Substitutions in an antibody Fv modelled against CbpM

A glutamate lies in a loop of the chaperone modulator CbpM from Zooshikella, at a site that also takes in nearby histidines and an acidic stretch of helix. An antibody Fv directed at this site was altered step by step, each variant being made from the best design so far, called the template. All structures and effects on binding described here came from computation, not from experiment.

Target sequence: MSPHHPPITISDVEVIDASPRFSLIEICARCGVDQTLIIAMVSYGIVEPHNDYHIPEQWRFMAGDLIRLQKALRLKRDLSLNLSGLAFALDLLDEVNSLRQDINQLQHYIKTMQQD

Starting Fv: VH: EVQLVESGGGLVQPGGSLRLSCAASGYGFRTQRSHWVRQAPGKGLEWVGYNRLIRGYTNYNEKFKGRFTISSDKSKNTAYLQMNSLRAEDTAVYYCSRGLHGNVFLYWGQGTLVTVSS VL: DIQMTQSPSSLSASVGDRVTITCRASQAILNALAWYQQKPGKAPKLLIYSASTLQTGVPSRFSGSGSGTDFTLTISSLQPEDFATYYCQEALYLPATFGQGTKVEIK

Here is the predicted structure of the unmutated complex.
């Protein structure tokens, strides 16, 4: 009869239709910025195109990437950062968020053990 | 002052598999792109791909997609290169590198030699 | 993919000479160009990034120029430790691509 479909993980599937996807043109339109700026932000590692499309016309971005890009543009404007400083600030914020998540996990584990 | 150490190189038969490791120590953010670059004997440099240890993004040179997999363990600040279906032309020194600004390769390990030979 | 073409492929020079290496990108890469030095048996060493910014600890005899598609590495007065292979690399796109290298040899 019809086969059971195994669960699909993001690492196993490079499907354009798996989640919202934005082209470079769509990102530029939604953010009100030139393509040159977005290409430079990718080069600096501020945002990452999803999937293994290597020319800019084939890049795809997810909704989370758009949100990150909008945050990055606000920080760049509000703090008068160049792209190098912006990349550094975002890397630092990512590290802080990761550490906060680790702390929350440890606090939950400790609380569970104390209820023992 | 980031220090990178590759390991896991060696001799392997064609069609075989090998996993390389790149352990990072010293000051640096775990969020930076972790790159792999290779160099065949007497040849130039060839980018293999990168991942991000924290955010999990991965990008590959199309040449290696399907045969090579880049992964990481953020708790060990270590990136991995899994190489499958190895061919003689994959013989090279494999370097890991962390970029200054995304794709600028500032920190390099010493390299680990992979030899694919019958 | 971006094609990076270095010229010359090799050159012979004497200590004290001015050496110029060029690098051409197949399409514009702004100023996103890096230069590396590699000695036999060693990993590459970053010399210059952003076309003209000298990496910390690199001697001032090294300089870079250019933007768009045409870039130049200059060594103003060649020293014995400068005999090596030099690579350019575009840092704007994915995949990252390197020039084929320029070997600088003692004359």
């Amino acid at each position: 009869m019809s086969p059971h479909h195994p669960p699909i993980t993001i690492s196993d599937v490079e499907v354009i239709d798996a989640s919202p996807r934005f082209s470079l043109i769509e990102i530029c339109a939604r953010c009100g910025v030139d393509q040159t700026l977005i290409i430079a932000m990718v080069s600096y590692g501020i945002v990452e195109p999803h999937n293994d499309y290597h020319i800019p016309e084939q890049w795809r971005f997810m909704a989370g990437d758009l949100i990150r890009l909008q945050k990055a543009l606000r920080l760049k404007r509000d703090l008068s950062l160049n792209l190098s400083g912006l990349a550094f600030a975002l890397d630092l914020l990512d590290e802080v968020n990761s550490l906060r998540q680790d702390i929350n996990q440890l606090q939950h584990y400790i609380k569970t053990m104390q209820q023992d | 002052e980031v220090q990178l150490v590759e390991s896991g190189g060696g001799l392997v038969q064609p069609g075989g598999s090998l996993r390389l490791s790149c352990a990072a120590s010293g000051y640096g953010f775990r969020t930076q792109r972790s790159h792999w670059v290779r160099q065949a004997p007497g040849k130039g440099l060839e980018w293999v791909g990168y991942n991000r240890l924290i955010r999990g993004y991965t990008n590959y040179n199309e040449k290696f997609k399907g045969r090579f997999t880049i992964s990481s363990d953020k708790s060990k600040n270590t990136a991995y290169l899994q190489m499958n279906s190895l061919r003689a032309e994959d013989t090279a020194v494999y370097y890991c590198s962390r970029g200054l600004h995304g794709n600028v390769f500032l920190y390099w390990g010493q390299g680990t030699l992979v030899t694919v030979s019958s | 993919d971006i094609q990076m073409t270095q010229s010359p492929s090799s050159l012979s020079a004497s200590v004290g000479d001015r050496v110029t290496i060029t690098c051409r990108a197949s399409q514009a890469i702004l100023n996103a160009l890096a230069w590396y030095q590699q000695k036999p048996g060693k990993a590459p060493k970053l010399l210059i990034y952003s076309a003209s910014t000298l990496q910390t600890g690199v001697p001032s005899r090294f300089s870079g120029s250019g933007s768009g598609t045409d870039f130049t590495l200059t060594i103003s007065s060649l020293q014995p430790e400068d005999f090596a292979t030099y690579y350019c690399q575009e840092a704007l796109y994915l995949p990252a691509t390197f020039g084929q290298g320029t070997k600088v040899e003692i004359k």

Binder residues are marked heavy or light, and all others belong to the target. Numbering runs sequentially along each chain and follows no antibody scheme. At the start, heavy Arg33, Arg52 and Arg55 formed salt bridges with the loop glutamate, target Glu48, and heavy Tyr50 hydrogen bonded to it. The light chain lay against target Ile39, Ser43 and His54.

The first variant combined heavy T31V + light Y93V. Heavy Thr31, in CDR-H1, rested against target Asp91, Asp94 and Glu95, and light Tyr93, in CDR-L3, against target Pro56. The pair was predicted to impair binding and was dropped. Heavy Val31 kept the same acidic neighbours, while light Val93 met target Trp59 instead. Losing either a hydroxyl among acids or a ring beside proline could have been responsible.

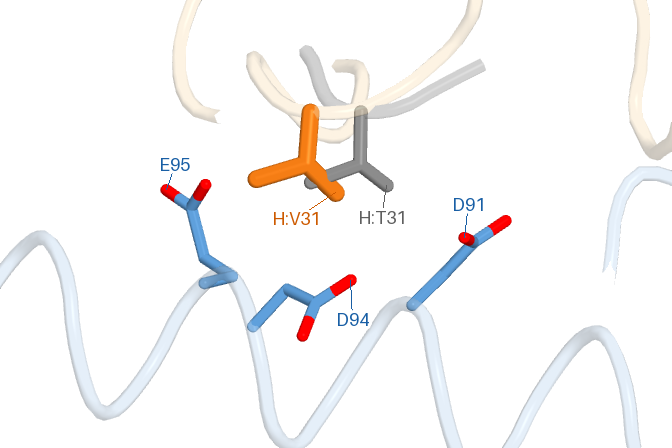
Heavy T31V beside target Asp91, Asp94 and Glu95, with the old side chain gray, the new one orange and target residues blue. Throughout, dashed lines are the polar contacts of just the one model drawn; the text counts only contacts that most of the models share.

Heavy I54L altered a CDR-H2 residue that only grazed target Glu95 and Ser98. It was expected to leave affinity about the same, so the template stood. The leucine settled against Ser98, but exchanging similar aliphatic side chains on this polar surface apparently mattered little.

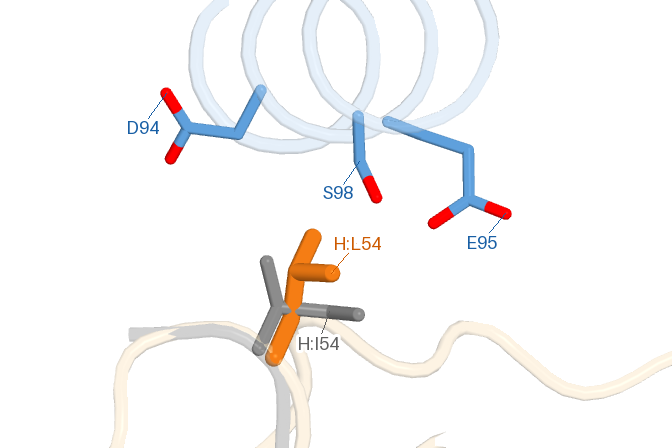
Heavy I54L with target Asp94, Glu95 and Ser98.

Next came heavy N103G + light L92Q + light L94G. Light Leu92 lay against target Ile39, whereas heavy Asn103 merely brushed target Ser43, and light Leu94 target Pro49 and His54. This variant was predicted to bind worse and was discarded. Neither glycine held a contact, the glutamine left Ile39, and the hydrogen bond from light Ala91 to target Ser43 disappeared. Reduced hydrophobic packing and more flexible loops were both plausible causes.

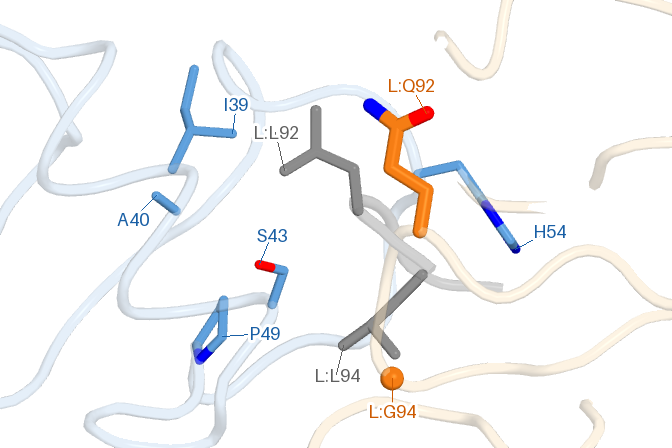
Light L92Q + L94G with target Ile39, Ser43, Pro49 and His54.

Light L94F replaced the same CDR-L3 leucine, with its faint contacts to target Pro49 and His54. The substitution was predicted to improve binding, and the variant became the template. The phenylalanine packed against target Val42 and His54, suggesting that its larger, flat ring filled space that leucine had left open.

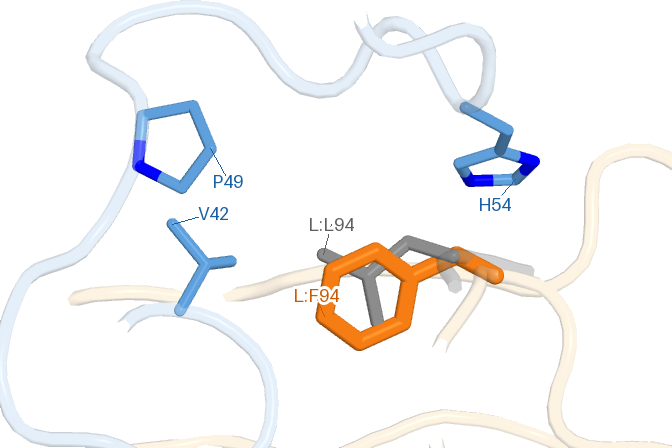
Light L94F with target Val42, Pro49 and His54.

In heavy Y50N + light A91T, both original residues made hydrogen bonds: heavy Tyr50 to target Glu48, against which it also packed, and light Ala91 through its backbone to target Ser43. The result was expected to be a much weaker binder and was not kept. The asparagine did not reach the target, and the threonine scarcely met Ser43. With both hydrogen bonds gone, the penalty could not be assigned to either substitution.

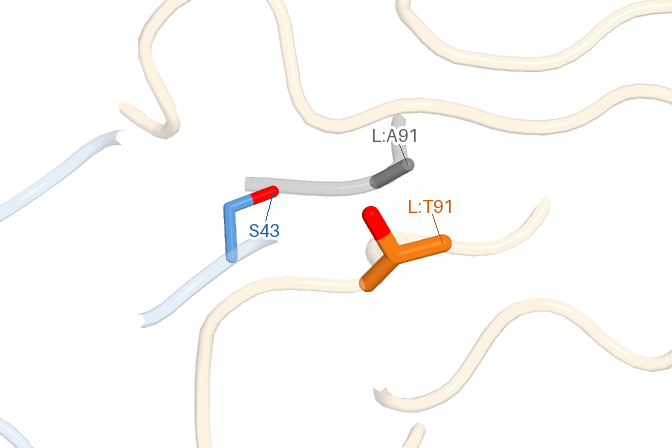
Light A91T beside target Ser43.

Heavy Y50S + light S50N changed that tyrosine on target Glu48 again, along with a CDR-L2 serine hydrogen bonded to target Tyr44. The combination was expected to reduce affinity, leaving the template in place. Light Asn50 preserved the bond to Tyr44, but heavy Ser50 made no lasting contact, which made the missing tyrosine the likelier cause.

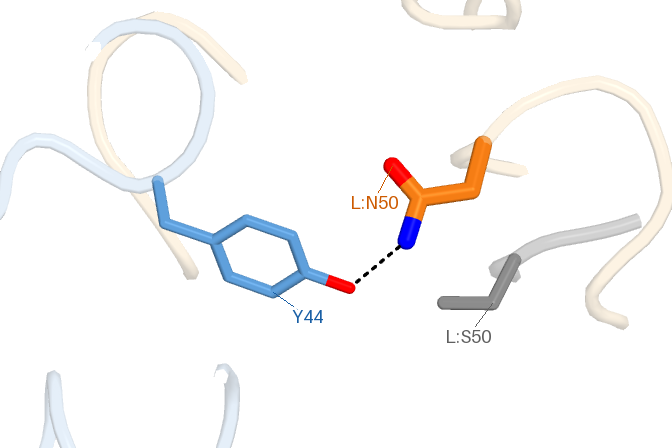
Light S50N beside target Tyr44.

Light P95I replaced a CDR-L3 proline resting on target His54. It was predicted to impair binding severely and was rejected. Isoleucine still touched His54, yet heavy Tyr50 lost its packing on target Glu48, and hydrogen bonds from heavy Arg33 to target Val42 and from heavy Tyr60 to target His54 disappeared. Proline restricts its own backbone, so it probably held the loop in a shape that also helped seat the heavy chain.

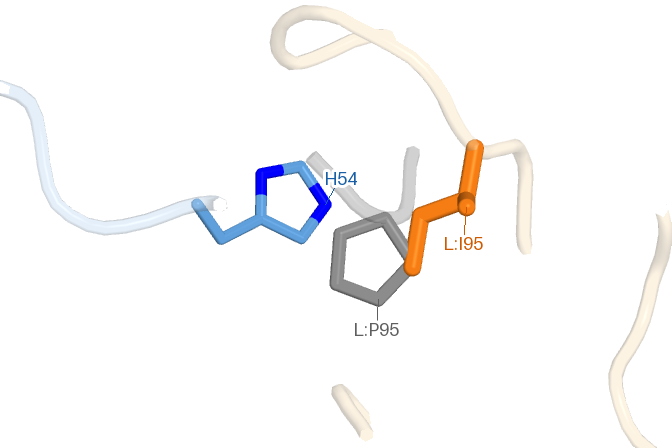
Light P95I beside target His54.

Heavy R33S + light L92T followed. Heavy Arg33, in CDR-H1, paired with target Glu48 and hydrogen bonded to the backbone of target Val42 and Ser43, while light Leu92 covered target Ile39. The variant was predicted to bind far worse and was set aside. Serine retained none of the arginine's contacts, and threonine only skimmed Ile39 and Ser43. Arginine's ability to link a carboxylate with backbone carbonyls was probably a major loss, although reduced packing on Ile39 may have contributed.

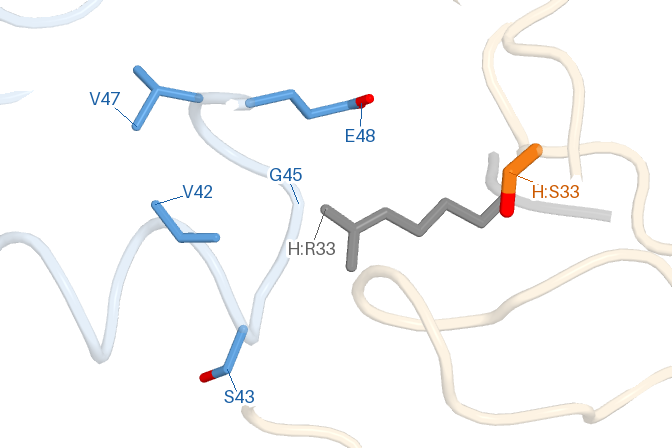
Heavy R33S with target Val42, Ser43 and Glu48.

Heavy T31I + N59H + G102D involved all three heavy CDRs. Heavy Thr31 hydrogen bonded to the backbone of target Asp91, heavy Asn59 to target His54, and heavy Gly102, backbone to backbone, to target Tyr44. Together the substitutions were expected to reduce affinity sharply, and none was retained. Those bonds vanished, as did the salt bridge from heavy Arg33 to target Glu48, while the isoleucine lay on target Phe88 and Asp91. The new packing seemingly could not repay such widespread polar losses.

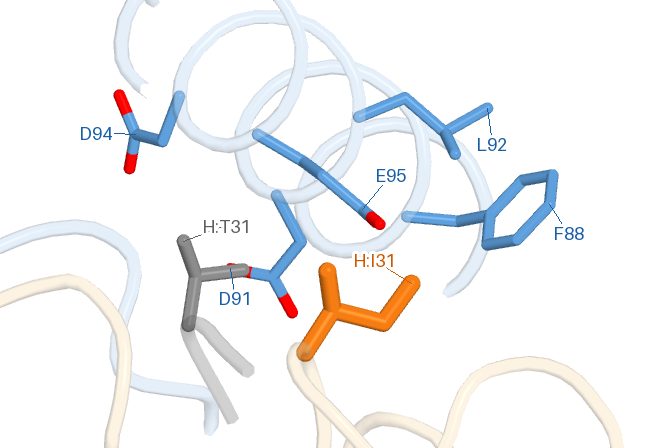
Heavy T31I with target Phe88, Asp91, Asp94 and Glu95.

Heavy Y50S was then made alone, exchanging the tyrosine that packed and hydrogen bonded at target Glu48. This variant was expected to be a weaker binder, so the tyrosine stayed. Serine fell short of the target, and heavy Arg33 lost its bond to the backbone of target Val42, as in both earlier variants that shortened this position. The tyrosine thus appeared to support neighbouring interactions as well as its own.

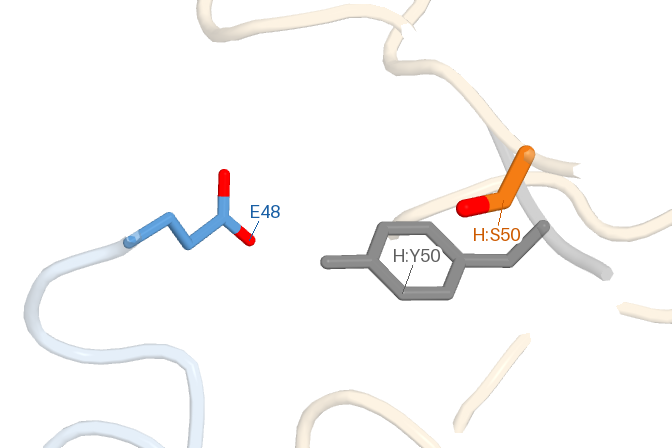
Heavy Y50S beside target Glu48.

Light A32F + A96L enlarged two alanines, in CDR-L1 and CDR-L3, that had no consistent contact with the target. The pair was expected to enhance affinity and joined light L94F in the template. Light Phe32 spread over target Ala40, Ser43 and Tyr44, although some contacts lapsed, including that of light Phe94 with target Val42. New aromatic packing on the helix was the simplest explanation, but light Leu96, still away from the target, might have helped indirectly.

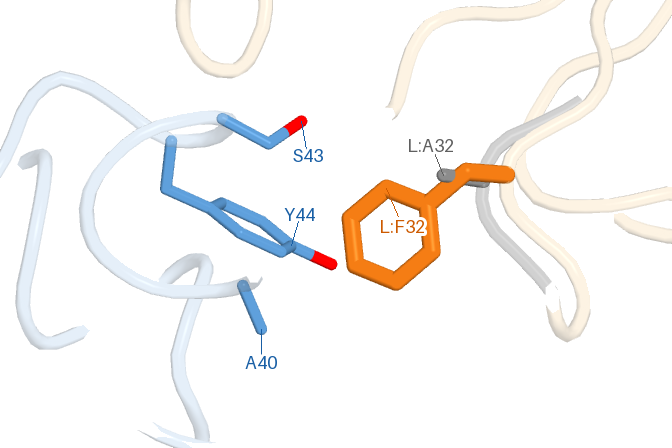
Light A32F with target Ala40, Ser43 and Tyr44.

Heavy R52Q + I54L + Y57I reworked CDR-H2. Heavy Arg52 formed salt bridges with target Glu48 and Asp91 and bonded to the backbone of target Gly45. Heavy Ile54 touched target Ser98, and heavy Tyr57 lay on target Glu48 while hydrogen bonding to target Asp65. The variant was predicted to bind better and became the template. The glutamine only grazed Glu48, the leucine met Asp94, and the new isoleucine packed against Glu48 and His50. Heavy Lys74 gained a salt bridge to target Asp102, but with so many polar interactions lost, the contacts did not readily explain the result.

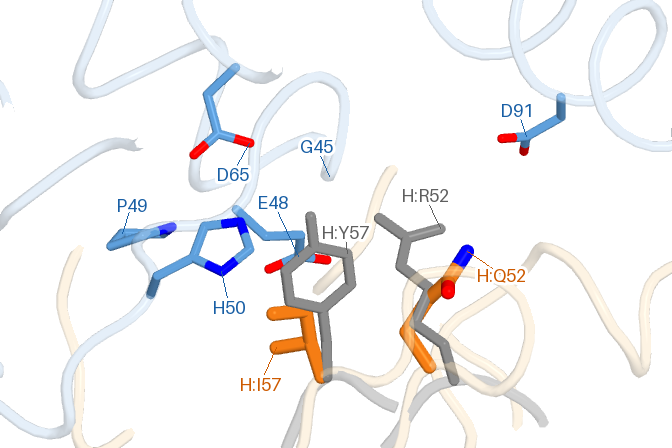
Heavy R52Q + Y57I with target Gly45, Glu48, His50, Asp65 and Asp91.

Heavy Y27M replaced a CDR-H1 tyrosine in marginal contact with target Phe88. It was predicted to impair binding and was not adopted. Methionine made no persistent contact. So little changed at the interface that the ring may have mattered mainly for the shape of its own loop.

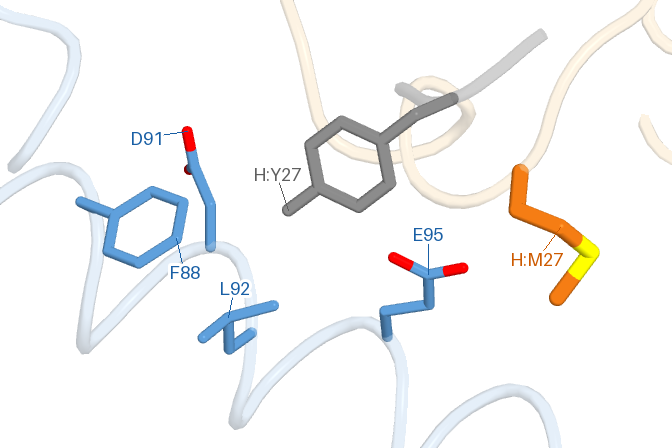
Heavy Y27M with target Phe88, Asp91, Leu92 and Glu95.

Light A91L lengthened the residue whose backbone hydrogen bonded to target Ser43. The variant was predicted to bind about as well as the template, which was retained. The bond survived, presumably because it belonged to the main chain. Its earlier loss in the threonine variant could have reflected branching near the backbone or the accompanying heavy substitution.

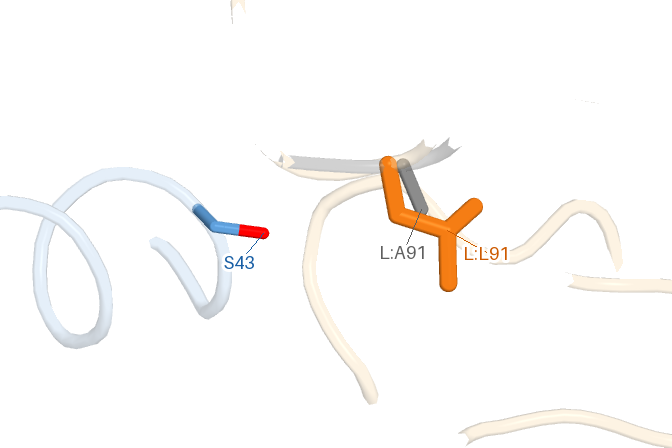
Light A91L beside target Ser43.

Another variant carried heavy R30T + heavy R55Q + light F94S. Heavy Arg30 touched target Glu95, hydrogen bonded to Ser98 and paired with Asp102. Heavy Arg55 lay on target Glu48, near the like charge of target Arg68, and light Phe94 lay on target His54. The set was expected to reduce affinity and was discarded. Threonine lost the helix contacts and glutamine hardly reached Glu48, although serine hydrogen bonded to His54. Those new bonds and any relief of repulsion apparently did not offset the losses.

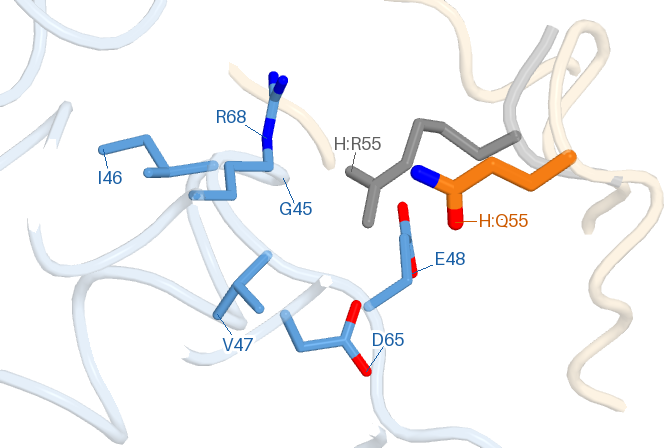
Heavy R55Q with target Glu48, Asp65 and Arg68.

Heavy Y27L + heavy Y50W + light L30G changed the tyrosine bonded to target Glu48 and two peripheral residues, heavy Tyr27 near target Phe88 and light Leu30 near target Thr36. The variant was predicted to bind worse and was not kept. Tryptophan packed against Glu48 without a hydrogen bond, and the other two positions lost contact. Aromatic bulk may not have sufficed in place of tyrosine, though the substitutions were not tested separately.

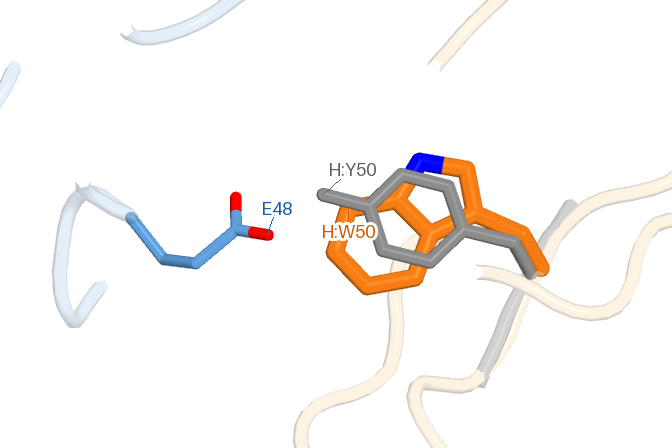
Heavy Y50W beside target Glu48.

The best design overall carried heavy R52Q + I54L + Y57I and light A32F + L94F + A96L. It was predicted to bind far better than the starting Fv, and its interface was modelled with confidence.

Final Fv: VH: EVQLVESGGGLVQPGGSLRLSCAASGYGFRTQRSHWVRQAPGKGLEWVGYNQLLRGITNYNEKFKGRFTISSDKSKNTAYLQMNSLRAEDTAVYYCSRGLHGNVFLYWGQGTLVTVSS VL: DIQMTQSPSSLSASVGDRVTITCRASQAILNFLAWYQQKPGKAPKLLIYSASTLQTGVPSRFSGSGSGTDFTLTISSLQPEDFATYYCQEALYFPLTFGQGTKVEIK

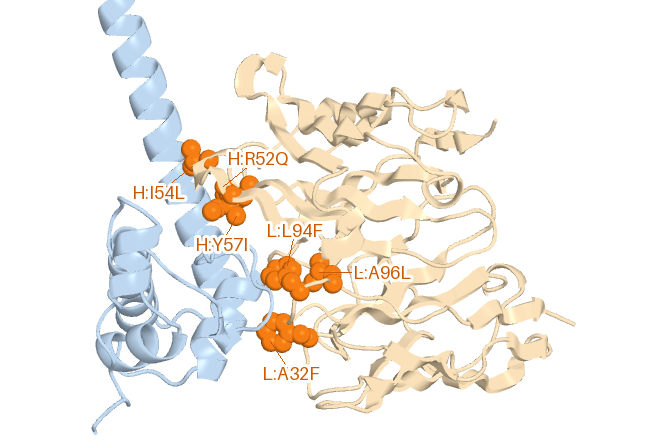
The final complex, with the target pale blue, the binder pale orange and side chains that differ from the start as orange spheres.

The predictions favored a binder that met target Glu48 with arginine at heavy 33, which also reached the target backbone, and tyrosine at heavy 50, which supplied both a ring and a hydroxyl. Not every salt bridge was needed, since glutamine at heavy 52 was favored when accompanied by heavy Leu54 and Ile57. Along the acidic helix, the preferred design kept heavy Arg30, Thr31 and Lys74, offering positive charges and a small polar side chain.

On the light chain, the predictions favored phenylalanine at 94 against target His54, proline at 95 and leucine at 92 against target Ile39. Light Phe32, introduced together with light Leu96, covered the helix from target Ala40 to Tyr44. Single substitutions argued most clearly against shortening heavy Tyr50 or replacing light Pro95 or heavy Tyr27. Combined substitutions suggested, less directly, avoiding the loss of heavy Arg33, nonpolar residues at heavy 31, and small or polar residues at light 92 and 94.